Engineer: How does a small protein grip a surface that mixes greasy side chains, charges and a strand's backbone hydrogen-bonding groups? The target is a prostaglandin F synthase-like protein from Perciformes: PNEYLIAGNRAESWAALEELHVQGKLKAIGVSNYTPAHMRELIQSCKIPPAVLQVEFHPRLCQTELRKVCEEYEVCFQAYSSLGKGELVTDSVVLEVSKNCERTPAQVLLRWAVQQGVPVLPKSSNPDRIKDNARLFDFTLSDTDMDRLSALDCEHKYCWDPSEVV

The starting minibinder is: GNDEVAIVLTVTDDDGDTVTFVIVFTEDGYKLIVTKDDGDDDDDEVEEVATSDDIIEVLEALLALAEDYDADAIVKLTA

The two are predicted to dock like this:
């Protein structure tokens, strides 16, 4: 579709959400997969800023600019796909940190996000997943390990697949 | 690019199953799709529930179907 048409649809859709929020029908409204440019456009034009921005977030996609935008406008930055659809759990740096901390690669990746104050979005009531989540808060990654993980940043997206929206 | 505008609400029912309400913009207007995931990999229920050129009508249909679920869930506009 035409980029101009897509931008018009975003604005119309946000205005509709704002209207329902003002009416009390929606307690909170947010956005997902917005880029820094999308966020600036929205903040510049909106009547009601988004409460949250939910985006893919992991060491290969640190979203530094987007996090700054969210911090400036007090938008809650929330992470999804913090394991890179399973691709990151085999990364050599992640595996080294995993061994150093005696935690699974998945725990390391999730801890990296939460240690920076970024909530991760669990989607499962699986008992094993719940148990693993509890172990995110009984250890801390060193500054060196945090830096090593963040150095993987190469703006790589795993979840750019339209089928995950529908 | 692909069609990237959608409104999404995800909630959990009393049985712990995930229900996702998605509004997408299509050539036929705004379309509300409901997906229910019961934990099995091949039993996801997908139902097209409403279509309208008026986004408010489709949002109202979403709210009506979602009223028995978590009132604190956040509706998100996806880019």
């Amino acid at each position: 579709p035409n980029e101009y048409l897509i931008a018009g649809n975003r604005a119309e859709s946000w205005a509709a959400l704002e209207e329902l929020h003002v009416q009390g029908k929606l307690k909170a409204i947010g956005v997902s997969n917005y880029t820094p440019a999308h966020m600036r456009e929205l903040i510049q034009s909106c009547k009601i800023p988004p409460a949250v921005l939910q985006v893919e977030f992991h060491p290969r996609l640190c979203q530094t600019e987007l996090r700054k935008v969210c911090e400036e406008y007090e938008v809650c930055f929330q992470a999804y796909s913090s394991l890179g659809k399973g691709e990151l759990v085999t990364d050599s740096v992640v595996l080294e940190v995993s061994k150093n901390c005696e935690r699974t690669p998945a725990q390391v990746l999730l801890r990296w996000a939460v240690q920076q104050g970024v909530p991760v979005l669990p989607k499962s009531s699986n008992p094993d997943r719940i148990k693993d989540n509890a172990r995110l808060f009984d250890f801390t990654l060193s500054d060196t390990d945090m830096d090593r993980l963040s150095a993987l940043d190469c703006e790589h997206k795993y979840c750019w697949d339209p089928s995950e929206v529908v | 690019g692909n069609d990237e505008v959608a409104i999404v609400l995800t909630v959990t029912d009393d049985d712990g199953d995930t229900v996702t309400f998605v509004i997408v913009f299509t050539e036929d207007g705004y379309k509300l799709i409901v997906t229910k995931d019961d934990g099995d990999d091949d039993d996801d229920e997908v139902e097209e529930v409403a279509t309208s050129d008026d986004i408010i009508e489709v949002l109202e249909a979403l709210l009506a179907l979602a009223e028995d679920y978590d009132a604190d869930a956040i509706v998100k506009l996806t880019a």

Analyst: The binder's strand at positions 74 to 78 pairs with the target's backbone around Gly30 and Ser32, while its helix leans on target Ala16, Leu17 and Leu20. Every structure and outcome here is computed, with no binding measurements behind it.

Engineer: Would the binder do better or worse with isoleucine 56 to valine, alanine 71 to leucine, threonine 78 to valine and alanine 79 to leucine?

Analyst: Worse, by prediction, so the start remains the current lead. Leu79 reaches more of the target, including His38 and Pro162, but Val78 cannot keep threonine's hydrogen bond to target Ser32, and Val56 slips off target Ala16. Either loss might matter.

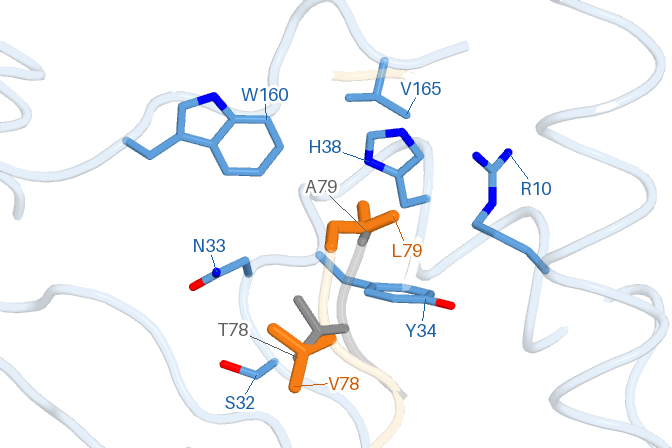
Alanine 79 to leucine and threonine 78 to valine near target Ser32, Tyr34 and His38, with old side chains gray, new ones orange and target residues blue. The close-ups each come from a single predicted structure, whose polar contacts are dashed; some don't hold up in repeat predictions, and the text doesn't count them.

Engineer: Evaluate phenylalanine 25 to leucine: better, worse or equivalent?

Analyst: A better predicted binder, and now the current lead. Both side chains rest against target Asn9, and binder Ala79 gains a backbone hydrogen bond to target Asn33. The smaller residue may let the binder settle differently.

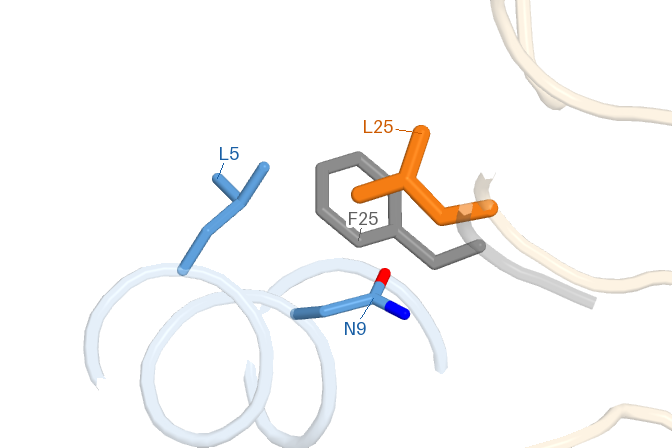
Phenylalanine 25 to leucine beside target Leu5 and Asn9.

Engineer: With asparagine 2 to arginine, glutamate 60 to serine and valine 75 to methionine, is binding stronger or weaker?

Analyst: Much weaker in prediction, with no reliable placement on the target. Serine cannot make Glu60's salt bridge to target Lys25, and methionine may fit poorly where Val75 meets target Leu26, but neither is tested alone.

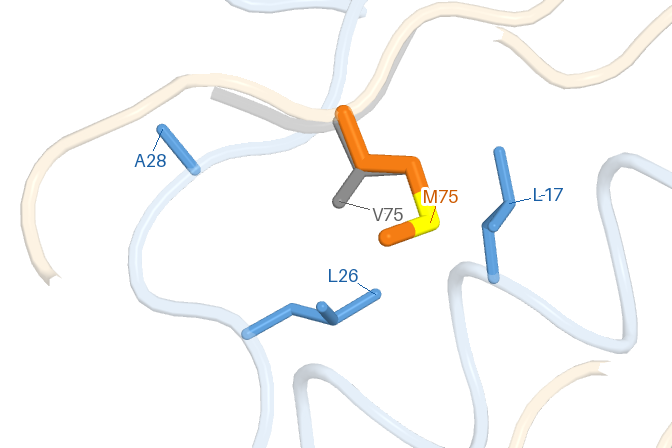
Valine 75 to methionine near target Leu17, Leu26 and Ala28.

Engineer: Would glutamate 4 to arginine, leucine 63 to isoleucine and lysine 76 to phenylalanine beat the current lead?

Analyst: They are predicted to, and all carry forward. Phe76 keeps lysine's contacts with target Gly30, Val31 and Gln54 and adds Val52, plausibly suiting this largely nonpolar patch. Ile63 preserves leucine's contacts, Arg4 grazes target Trp160, and binder Asp3 gains a salt bridge to target Arg10. The credit cannot be divided.

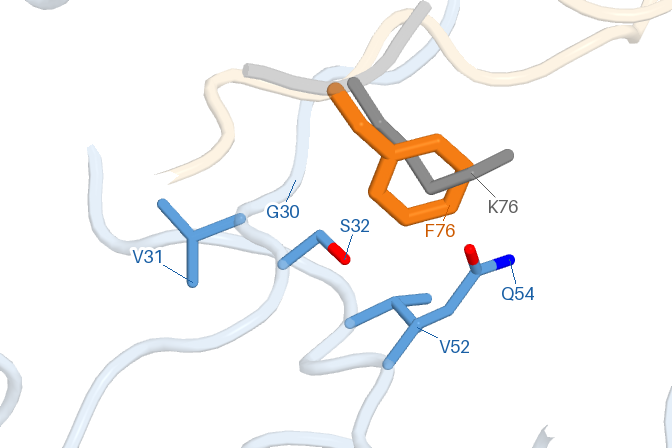
Lysine 76 to phenylalanine near target Gly30, Val31, Val52 and Gln54.

Engineer: How do you rate isoleucine 55 to leucine?

Analyst: Equivalent, as modelled, so Ile55 stays. Both isomers lie against target Ser13 and Ala16, suggesting that this helix position tolerates either branching pattern.

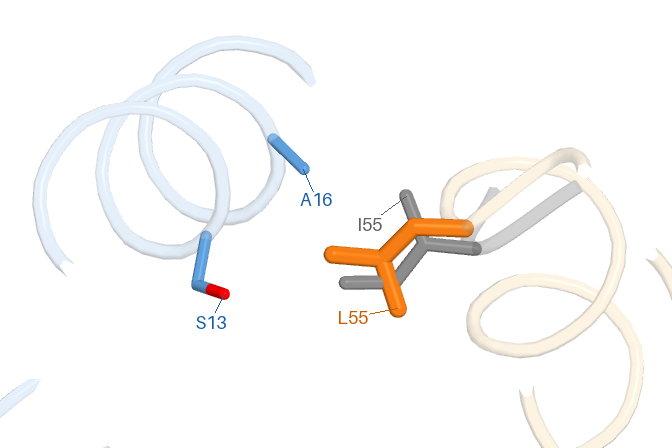
Isoleucine 55 to leucine beside target Ser13 and Ala16.

Engineer: Stronger or weaker with valine 24 to alanine, leucine 59 to valine, phenylalanine 76 to threonine and alanine 79 to glycine?

Analyst: Far weaker, by prediction. Every side chain shrinks and gives up part of the target: Ala24 loses Leu5, Val59 loses Ala16 and Leu17, Thr76 loses Val52 and Gln54, and Gly79 loses Tyr34. The combined loss of packing is the likely cause.

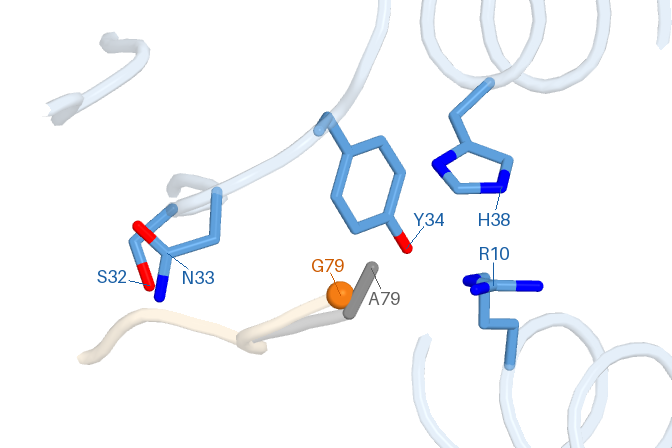
Alanine 79 to glycine near target Arg10, Ser32 and Tyr34.

Engineer: Would alanine 79 to asparagine be better or worse?

Analyst: Neither; predicted binding is about the same, and the current lead holds. Asn79 adds hydrogen bonds to target Arg10, Asn33 and His38, while binder Thr78 loses its bond to target Ser32. New polar contacts may only repay the cost of shedding water.

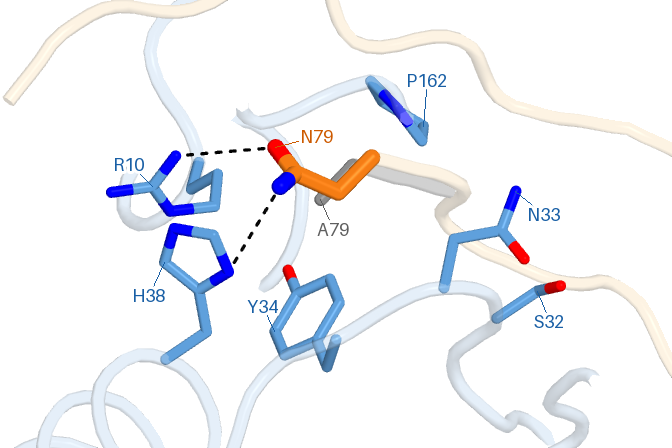
Alanine 79 to asparagine near target Arg10, Asn33 and His38.

Engineer: Evaluate glutamate 67 to arginine, alanine 73 to leucine, threonine 78 to serine and alanine 79 to asparagine together.

Analyst: A better computed binder, which becomes the current lead. Where alanine only brushed target Ala28, Leu73 meets target Leu26 and bonds backbone to backbone with Lys27 and Ala28, extending the pairing. Position 78 switches its hydrogen bond from target Ser32 to Asn33, Asn79 bonds to target Asn33 and His38, and Arg67 makes no lasting contact. Asn79 alone is neutral, so the gain probably needs its companions.

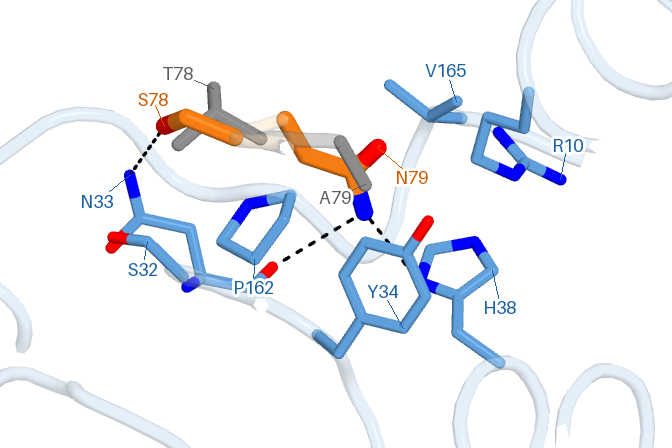
Alanine 79 to asparagine and threonine 78 to serine near target Ser32, Asn33 and His38.

Engineer: Would you call aspartate 17 to asparagine, tyrosine 30 to arginine and valine 75 to alanine stronger or weaker?

Analyst: Much weaker in the predictions, despite a new salt bridge from binder Arg30 to target Glu12. Binder Asn17 stays off the interface. Ala75 retains valine's contacts with less bulk, and binder Leu73 loses its backbone bond to target Ala28, so the pairing may loosen.

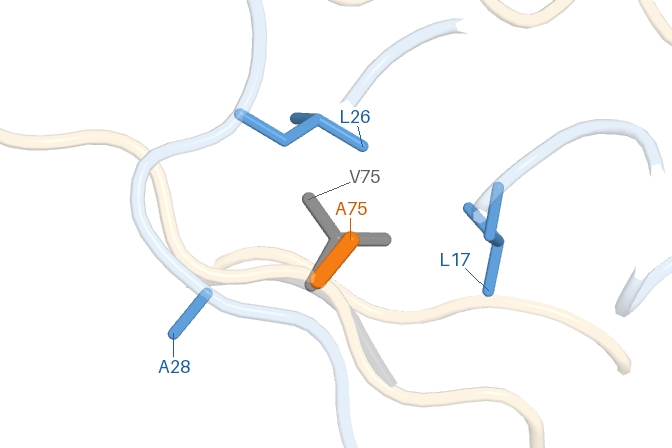
Valine 75 to alanine near target Leu17, Leu26 and Ala28.

Engineer: Better or worse with isoleucine 55 to leucine, valine 75 to phenylalanine and phenylalanine 76 to tryptophan?

Analyst: Predicted to be far worse, and no dependable complex emerges. Leu55 alone is tolerated, so suspicion falls on the enlarged strand residues, which may crowd target Leu26 and the patch around Val31.

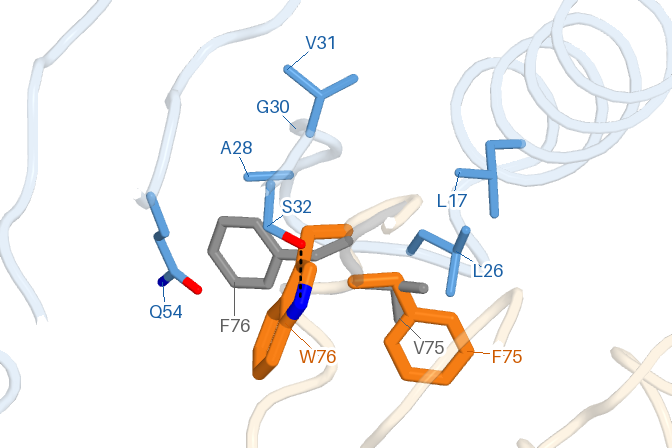
Valine 75 to phenylalanine and phenylalanine 76 to tryptophan near target Leu26, Val31 and Gln54.

Engineer: Evaluate glycine 39 to methionine, aspartate 72 to glutamate, phenylalanine 76 to tryptophan and asparagine 79 to phenylalanine.

Analyst: A much worse binder, as modelled. Met39 skims target Ser125, Glu72 keeps the salt bridge to target Lys27, and Trp76 touches what phenylalanine did. Phe79 spreads to target Trp160, Pro162 and Val165 but forfeits asparagine's side-chain hydrogen bonds. Burying polar groups without partners may contribute.

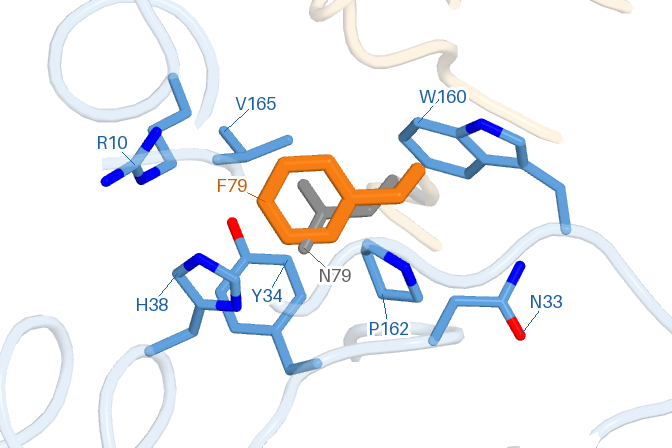
Asparagine 79 to phenylalanine near target Asn33, His38, Trp160 and Pro162.

Engineer: Does isoleucine 74 to threonine strengthen or weaken binding?

Analyst: Neither; it is expected to be comparable, and Ile74 stays. Both touch target Ala28. Threonine shares isoleucine's strand-friendly branching, which may be enough here.

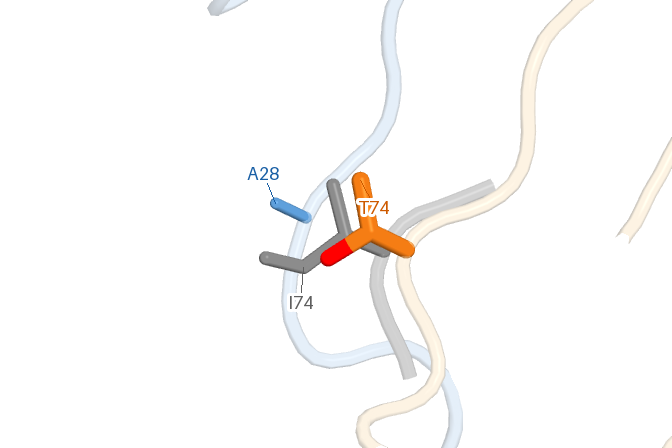
Isoleucine 74 to threonine beside target Ala28.

Engineer: Would glycine 1 to serine, aspartate 37 to lysine and alanine 71 to lysine do better or worse?

Analyst: Worse than the current lead, by prediction. None of these positions holds a steady target contact before or after, so the interface offers no explanation.

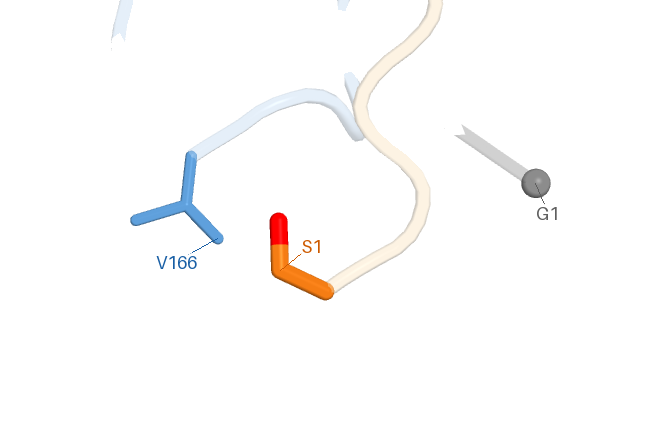
Glycine 1 to serine near target Val166, with the old binder laid onto the new pose.

Engineer: What is your verdict on leucine 77 to isoleucine?

Analyst: A worse predicted binder. Ile77 keeps the backbone bonds and the packing against target Ser13 and Trp14, but trades target Arg10 for Leu17 and Tyr34. Binder Ile7 loses target Leu17, and Ser78 its bond to target Asn33. Branching nearer the backbone apparently disturbs a close fit.

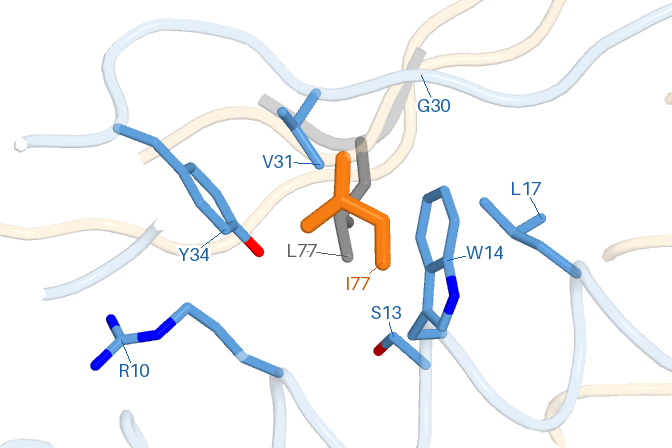
Leucine 77 to isoleucine near target Arg10, Ser13, Trp14 and Leu17.

Engineer: Stronger or weaker with leucine 25 to glycine, isoleucine 55 to threonine, glutamate 60 to methionine and phenylalanine 76 to leucine?

Analyst: Far weaker in prediction, without a trustworthy docked arrangement. Met60 cannot form the salt bridge to target Lys25, Thr55 and Leu76 offer less nonpolar surface, and Gly25 may destabilize its strand. Any could contribute.

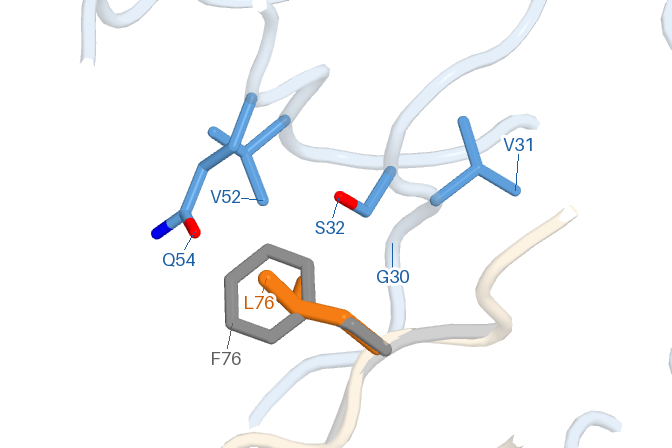
Phenylalanine 76 to leucine near target Val31, Val52 and Gln54.

Engineer: Would isoleucine 7 to methionine be better or worse?

Analyst: Worse, as computed. Met7 keeps target Leu17 and adds Ser13, but binder Val5 leaves target Arg10 and Leu73 loses its backbone bond to target Ala28. The longer, more flexible chain may shift the fit.

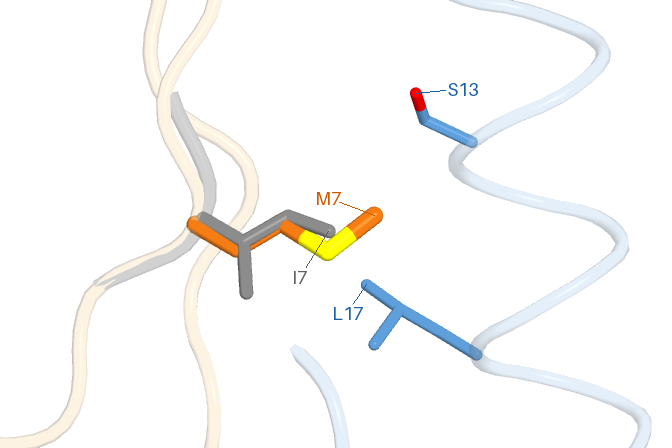
Isoleucine 7 to methionine beside target Ser13 and Leu17.

Engineer: Which design comes out best overall?

Analyst: The current lead, carrying Arg4, Leu25, Ile63, Arg67, Leu73, Phe76, Ser78 and Asn79. Its interface is modelled with confidence, and it is predicted to bind far better than the start: GNDRVAIVLTVTDDDGDTVTFVIVLTEDGYKLIVTKDDGDDDDDEVEEVATSDDIIEVLEALIALARDYDADLIVFLSN

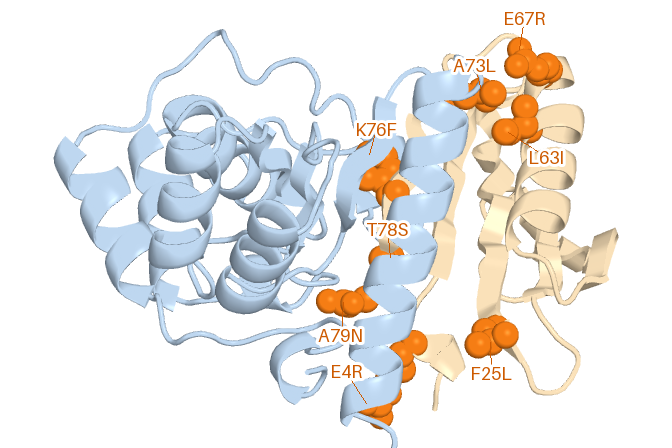
The whole final complex, with the target pale blue, the binder pale orange and side chains that differ from the start as orange spheres.

Engineer: What does this target want from a binder?

Analyst: The predictions favor backbone pairing along binder positions 73 to 79, with closely fitted side chains: leucine at 73 and valine at 75 against target Leu26, phenylalanine at 76 over target Val31 and Val52, and leucine at 77 against target Trp14. Small polar residues at 78 and 79 suit target Asn33 and His38. Binder Ile7, Ile55 and Leu59 cover the target's helix, while Glu60 and Asp72 meet target Lys25 and Lys27.

Position 55 tolerates leucine, and 74 threonine. Single mutations argue against Ile77 and Met7. Less certainly, because they come in groups, the predictions disfavor resizing 75 or 76, shortening 59, removing the charge at 60, and placing glycine or a bulky hydrophobic residue at 79.